# Interface edits in a minibinder against a nitrogen regulatory protein

The target is the nitrogen regulatory protein of Pseudomonas aeruginosa.

Target sequence: MIRLEQILTPGRSLVNVPGGSKKRVLEQIANLVARELPEFDAQTIFENLVAREKLGSTGFGNGIAIPHCRLSGCQSPISAVLHLDAPVDFDALDGAPVDLLFVLLVPEAATEEHLELLRQIAAMLDRADVRDRLRSAPTAEALYQIVVDVQNGQ

Starting binder: MKKKKKKKKILEKLRKILISIYFAVDFLVDEVHYDKEHNGSDKEEAEEILKELMELRKFFARKYLEVSKL

Predicted starting complex, target first:
């Protein structure tokens, strides 16, 4: 099984991200991934994330969104985690604005393993204590480390 | 108080099951949409299936949120 700590890095973990709007947040996600992984084009990532949102918001509830999409040329899943400086409207089902985003980009040949990753992310973020810890993280490294700790039963 | 602790465990299990169903349906939404866009098969049939899957995904997301309030 792929573990979240294998597909997330401190470089793809950000705190105090300017919110603004749903579109701007998706653009910042795309730029973050492309900056760390320059083999991927930021515009392509952004367009794929927007296209997925059009099939129904990835705003899951409790201020959480799990943006996800297929990405051409991707050989293994890629994740990112962001905490916004102010919540933004994400068309979430519970109507709550989103301040915490956990991103998953997967190969075009998506498999049951990628489904399991999305399930693990959502199950982790269903825990209020985890959401509180993530929201309180003062740095990108702290944010990343909380994900690692939670995955290891902490 | 003892019944409340057992209820919380049942509700936690239910939320995990609903999350699992939600993402299974979400995976199917993605598969049908991808096939519709790339294979040129019967687009009317694919669109009907996609619409039904999107409603089903919304149903389970709504149930997850309802259980979360209990």
């Amino acid at each position: 099984m792929i573990r979240l700590e294998q597909i997330l890095t401190p470089g793809r973990s950000l705190v105090n991200v300017p919110g603004g709007s749903k579109k701007r947040v998706l653009e910042q996600i795309a730029n973050l991934v492309a900056r760390e992984l320059p083999e991927f084009d930021a515009q392509t990532i952004f367009e794929n994330l927007v296209a997925r949102e059009k099939l129904g918001s990835t705003g899951f509830g409790n201020g959480i969104a799990i943006p996800h999409c297929r990405l051409s040329g991707c050989q293994s899943p890629i994740s990112a985690v962001l905490h916004l400086d102010a919540p933004v409207d994400f068309d979430a089902l519970d109507g709550a604005p989103v301040d915490l985003l956990f991103v998953l980009l997967v190969p075009e040949a998506a498999t049951e393993e990628h489904l399991e990753l999305l399930r693990q992310i959502a199950a982790m973020l269903d825990r209020a204590d985890v959401r509180d810890r993530l929201r309180s993280a003062p740095t990108a490294e702290a944010l990343y480390q909380i994900v690692v700790d939670v995955q290891n039963g902490q | 108080m003892k019944k409340k602790k057992k209820k919380k465990k049942i509700l936690e299990k239910l939320r995990k099951i609903l999350i699992s169903i939600y993402f299974a349906v979400d995976f199917l939404v993605d598969e049908v949409h991808y096939d519709k866009e790339h294979n040129g098969s019967d687009k009317e049939e694919a669109e009907e299936i996609l619409k039904e899957l999107m409603e089903l995904r919304k149903f389970f997301a709504r149930k997850y949120l309802e259980v979360s309030k209990l």

Nothing here comes from an experiment: all structures and binding outcomes are computed predictions.

## The contacts with target R70, L55 and F60

The first variant, D30E/E31Q, changes two acids in the binder's first helix that form salt bridges with target R70. The predicted outcome is a loss of binding. E30 turns to target R52 and H68, while Q31 hydrogen-bonds to R70. The new contacts may not repay the loss of both bridges to R70.

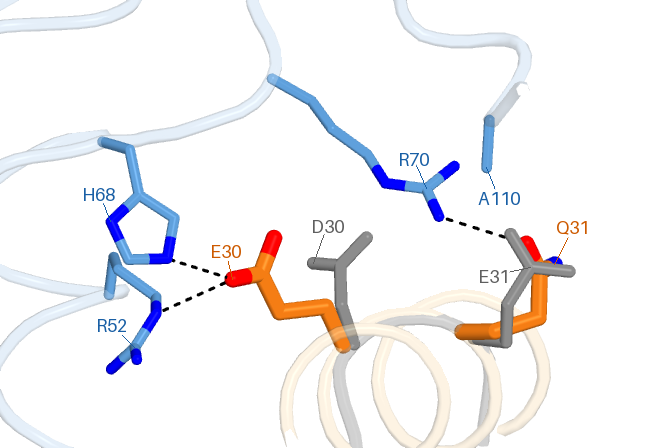
D30E/E31Q, with old side chains gray, new ones orange, and target R52, H68, R70 and A110 blue. The close-ups each come from a single predicted structure, whose polar contacts are dashed; the text counts only contacts that most of the models share.

D30E/H33E pairs the same longer acid with a replacement for H33, which rests against target L55. Introduced into the starting binder, the pair is a predicted setback. E30 again leaves target R70 for R52 and H68, and E33 still meets L55, although a carboxylate may suit that nonpolar neighbor poorly.

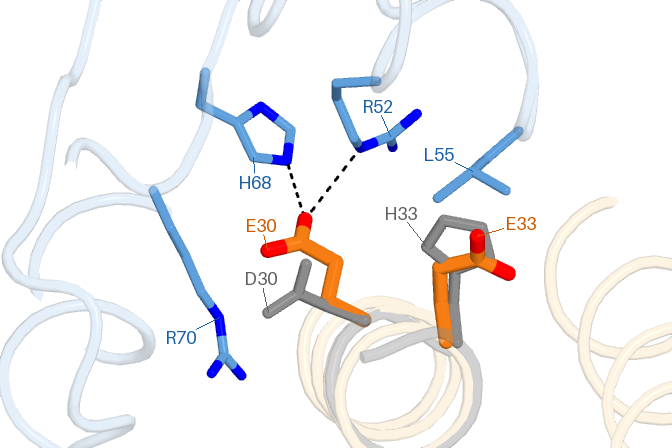
D30E/H33E beside target R52, L55, H68 and R70.

H33V/Y64N alters that histidine and Y64, a second-helix residue that lies against target F60 and hydrogen-bonds to D126. The modelled grip loosens greatly. V33 and N64 hardly reach L55 and F60, respectively, and binder R15 and I19 lose some packing. The shorter side chains probably leave both patches poorly covered.

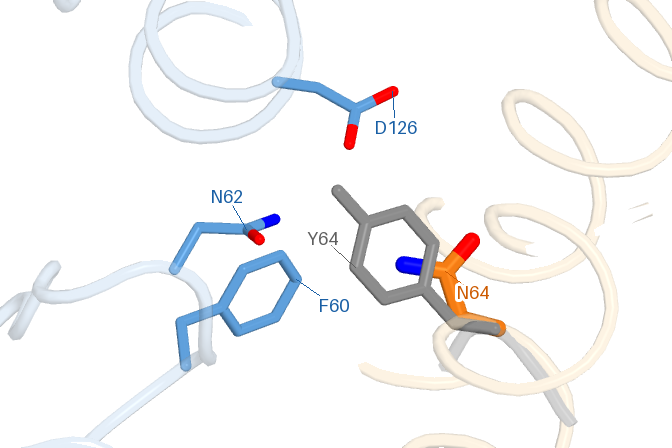
Y64N with target F60, N62 and D126.

## Along target A110 to R119 and beside R70

In S20N/F27Q/E31N/D42P, the original S20 contacts target R119, F27 covers target A110, T111 and L115, and E31 pairs with R70. Binder loop residue D42 has no lasting target contact. The computed outcome is no real change in binding. N20, Q27 and N31 hydrogen-bond to target R119, H114 and R70, respectively, perhaps offsetting the lost ring and salt bridge.

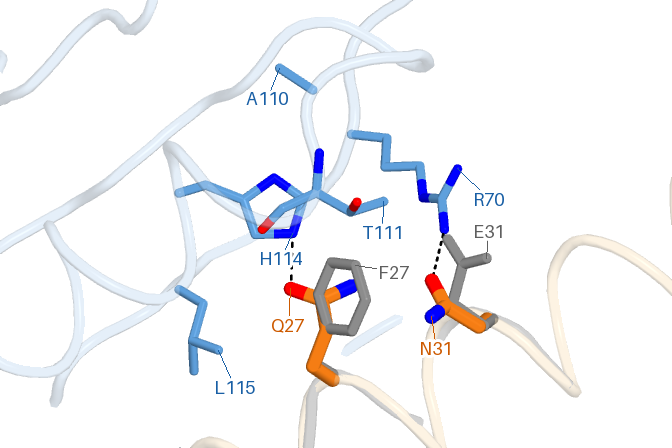
F27Q/E31N among target R70, A110, T111, H114 and L115.

A24G/F27H/E31N/D42P repeats two of those edits, puts histidine in place of F27 and trims A24, which grazes target L115. The set is predicted to be neutral. H27 retains only the L115 contact, while N31 hydrogen-bonds to target R70. Binder S20 gains hydrogen bonds to target R119, which may compensate.

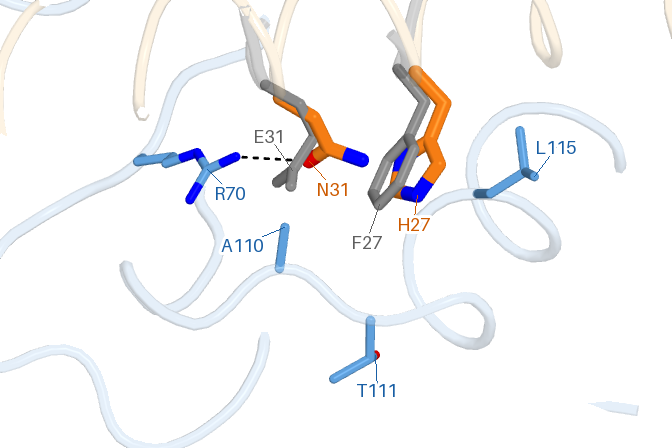
F27H/E31N with target R70, A110, T111 and L115.

S20N/V29I/D30Q/E48K changes the serine beside target R119, an acid paired with target R70, and two residues without stable target contacts. The predicted grip weakens. I29 reaches target L55, but Q30 lies against target R52 without a salt bridge, and binder R15 and I19 lose packing. These losses plausibly outweigh the added contact.

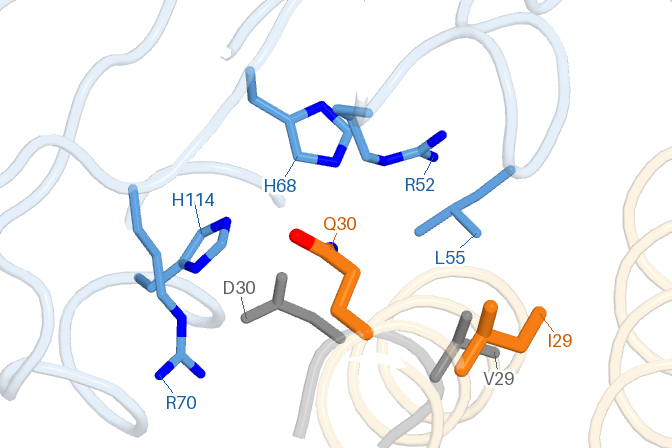
V29I/D30Q near target R52, L55, H68, R70 and H114.

A24R/F27S/M54N/R57N spans both binder helices: A24 and F27 face target L115, M54 touches target L55, and R57 hydrogen-bonds to the L55 backbone. The outcome is a large predicted loss of binding. R24 brings a positive charge near target R119, S27 only brushes target T111, and N57 loses steady contact, although N54 now bonds to the L55 backbone. Repulsion and lost packing may both contribute.

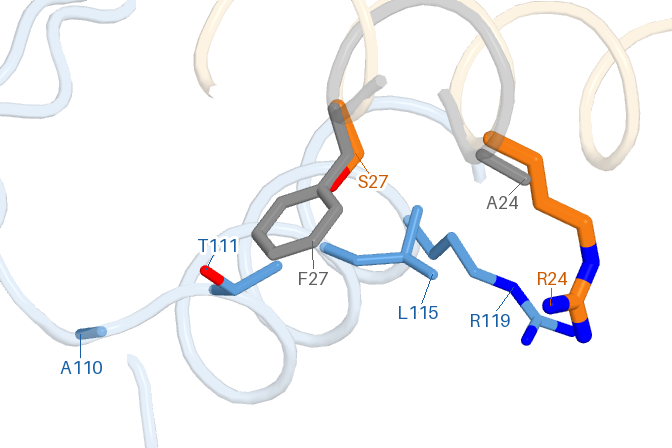
A24R/F27S facing target A110, T111, L115 and R119.

E12R/A24G/D30E/E31N changes E12, which makes no regular target contact, the alanine near target L115, and both acids paired with target R70. Introduced into the starting binder, it improves predicted binding and becomes the working design. E30 forms a salt bridge with target R52 and a hydrogen bond to H68, N31 bonds to R70, and binder S20 gains hydrogen bonds to target R119. R12 finds no steady partner. Glycine may let the helix settle near R119, but the three interface edits have each appeared without a gain, so none can take the credit alone.

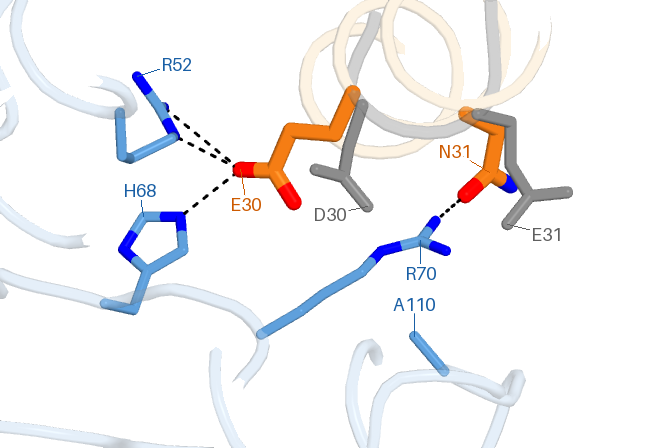
D30E/E31N alongside target R52, H68, R70 and A110.

## The nonpolar surface at target F60, L115 and L118

F23Y/H33Y alters the working design at F23, which sits against target F60, L118 and A122, and at H33, beside target L55. The modelled grip stays about as it was. Both tyrosines keep the same partners, suggesting that the rings do the packing and the hydroxyls add little.

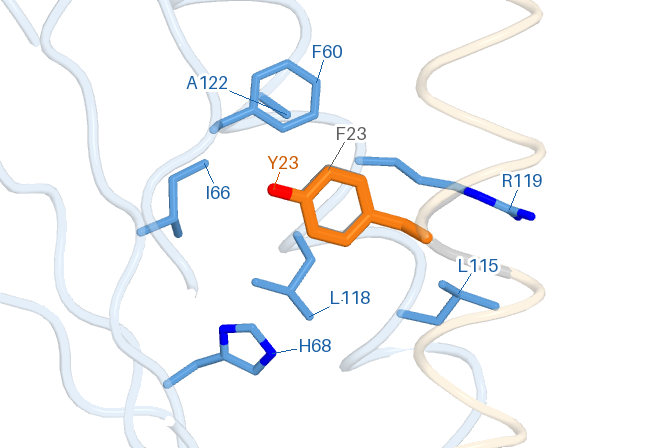
F23Y amid target F60, I66, H68, L115, L118, R119 and A122.

F27W enlarges the ring that covers target A110, T111 and L115. The expected outcome is essentially unchanged binding. W27 keeps L115 and trades the other two for target E112, apparently an even exchange.

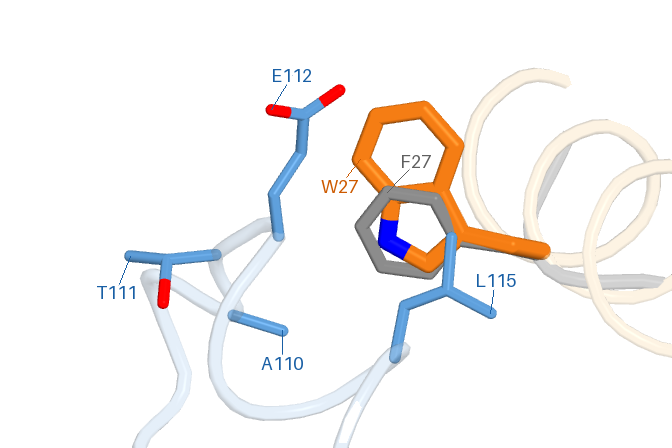
F27W against target A110, T111, E112 and L115.

## Target R119 and the periphery

S20Y/Y34D replaces the serine bonded to target R119 and the tyrosine lying against target R70. The pair is a setback for predicted binding. Y20 preserves the R119 contacts, whereas D34 scarcely reaches R70. Lost packing at position 34 is a plausible cause, although a cost from the bulkier Y20 cannot be excluded.

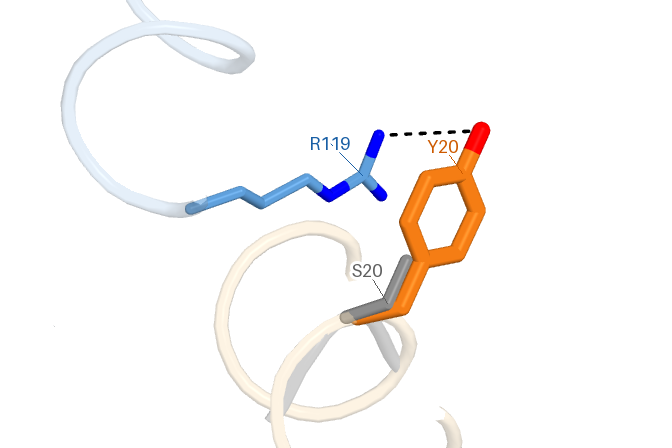
S20Y next to target R119.

K2S/D42P alters the binder's N-terminal end and its loop, neither position being in steady contact with the target. The predicted grip is about the same. The new residues also lack target partners, which probably explains the indifference.

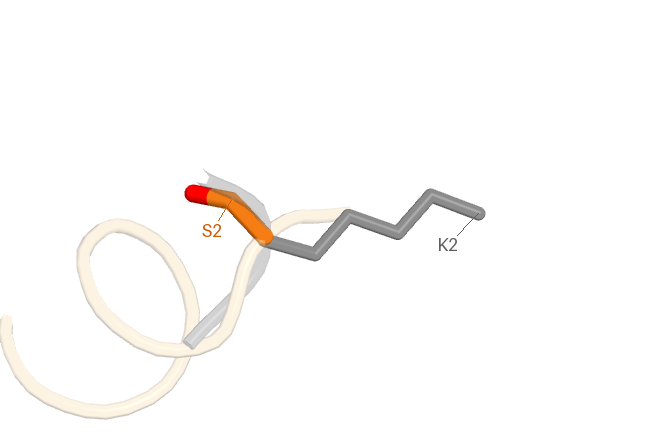
K2S, with no target residue near enough to be shown.

S20D/E30S/Y34D/M54K changes residues that contact target R119, R52 and H68, R70, and L55, in that order. The computed outcome is little change in binding. D20 and D34 form salt bridges with R119 and R70, K54 still meets L55, and S30 gives up R52 and H68. Unlike in the earlier Y34D variant, the aspartate engages R70, which may help make up for the missing ring.

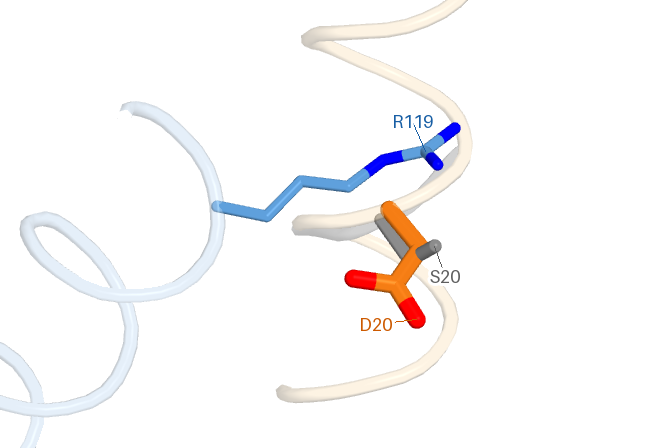
S20D with target R119.

S20N/H33Y revisits the binder's contacts with target R119 and L55. In the working design, it is a neutral change for predicted binding. N20 keeps the packing and backbone hydrogen bond to R119 but loses the other hydrogen bond, and Y33 stays on L55. Both positions seem to tolerate some variation.

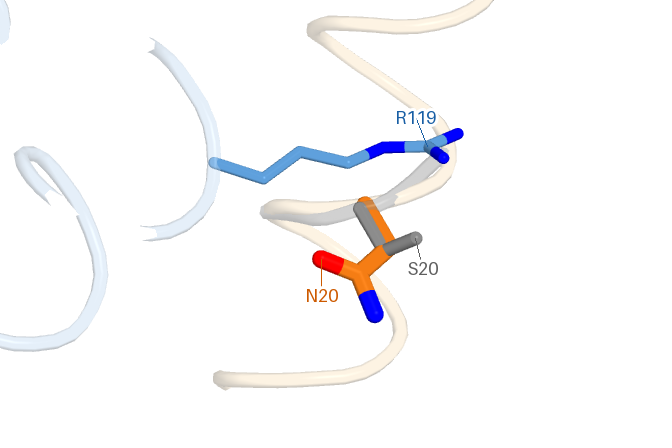
S20N beside target R119.

F23L/G24E/E30Q/H33V alters the ring on target F60, L118 and A122, the glycine near target L115 and R119, the acid paired with target R52, and the histidine on target L55. The modelled grip loosens. E24 gains a salt bridge to R119, but L23 loses A122, Q30 loses the charge pairing with R52, and binder S20 loses its backbone bond to R119. Together these losses likely outweigh the new bridge.

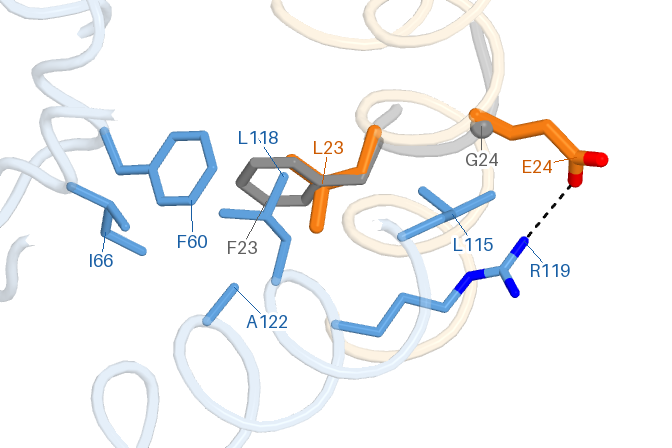
F23L/G24E with target F60, I66, L115, L118, R119 and A122.

## The target's F60 loop and R70 strand

S41A/A61N changes a binder loop serine with no stable target contact and a second-helix alanine that touches target L93. The outcome is a slight predicted gain in binding, and both edits enter the working design. N61 keeps L93 and adds a hydrogen bond to the backbone of target F60. That bond is the likelier explanation, since A41 has no steady partner, but the edits are not tested separately.

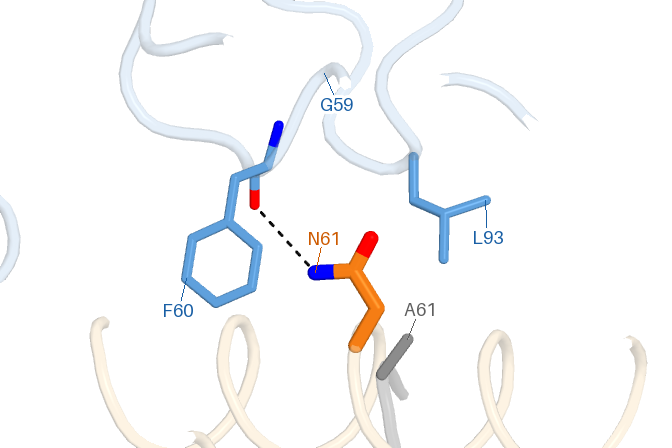
A61N near target G59, F60 and L93.

E30S removes the acid that pairs with target R52 and hydrogen-bonds to target H68. Introduced alone, it is a slight improvement in predicted binding and is kept. S30 instead makes hydrogen bonds with target R70, including a backbone bond. Binder D26 already engages R52 and H68, so a second acid there may be dispensable.

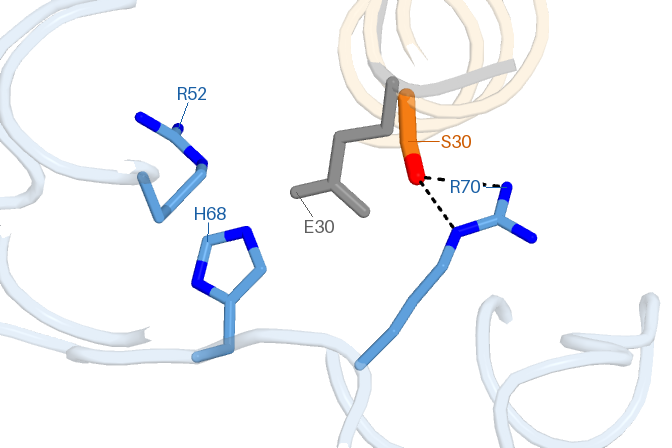
E30S with target R52, H68 and R70.

## The whole interface

The best design carries E12R/A24G/D30S/E31N/S41A/A61N relative to the starting binder and is predicted to bind far better, with a confidently modelled interface.

Best design: MKKKKKKKKILRKLRKILISIYFGVDFLVSNVHYDKEHNGADKEEAEEILKELMELRKFFNRKYLEVSKL

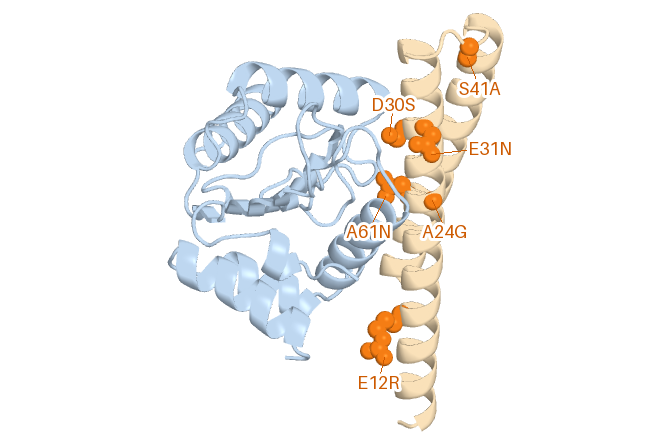
The whole final complex, with the target pale blue, the binder pale orange and side chains that differ from the start as orange spheres.

The predictions favor a nonpolar core in which binder I19, Y22, F23 and Y64 gather around target F60, with a ring at position 23 also reaching L118 and A122. Binder F27 covers target L115, and tryptophan serves about as well. Binder H33, M54 and R57 hold target L55, while K58, N61 and L65 meet target L93.

Around this core, they favor well-placed polar groups: binder R15 and Y64 at target D126, D26 at target R52 and H68, and a small polar residue at position 20 beside target R119, with glycine nearby at 24. Serine at 30 and asparagine at 31 suit target R70 without a salt bridge, and asparagine at 61 can reach the F60 backbone.

The predictions disfavor variants that shrink several contacting residues at once, especially H33 with Y64, or F27 with R57 alongside a positive charge near target R119. Glutamine at 30 and valine or glutamate at 33 also appear only in weaker-scoring variants. These cautions all rest on combined edits, so the cost of each single change remains uncertain.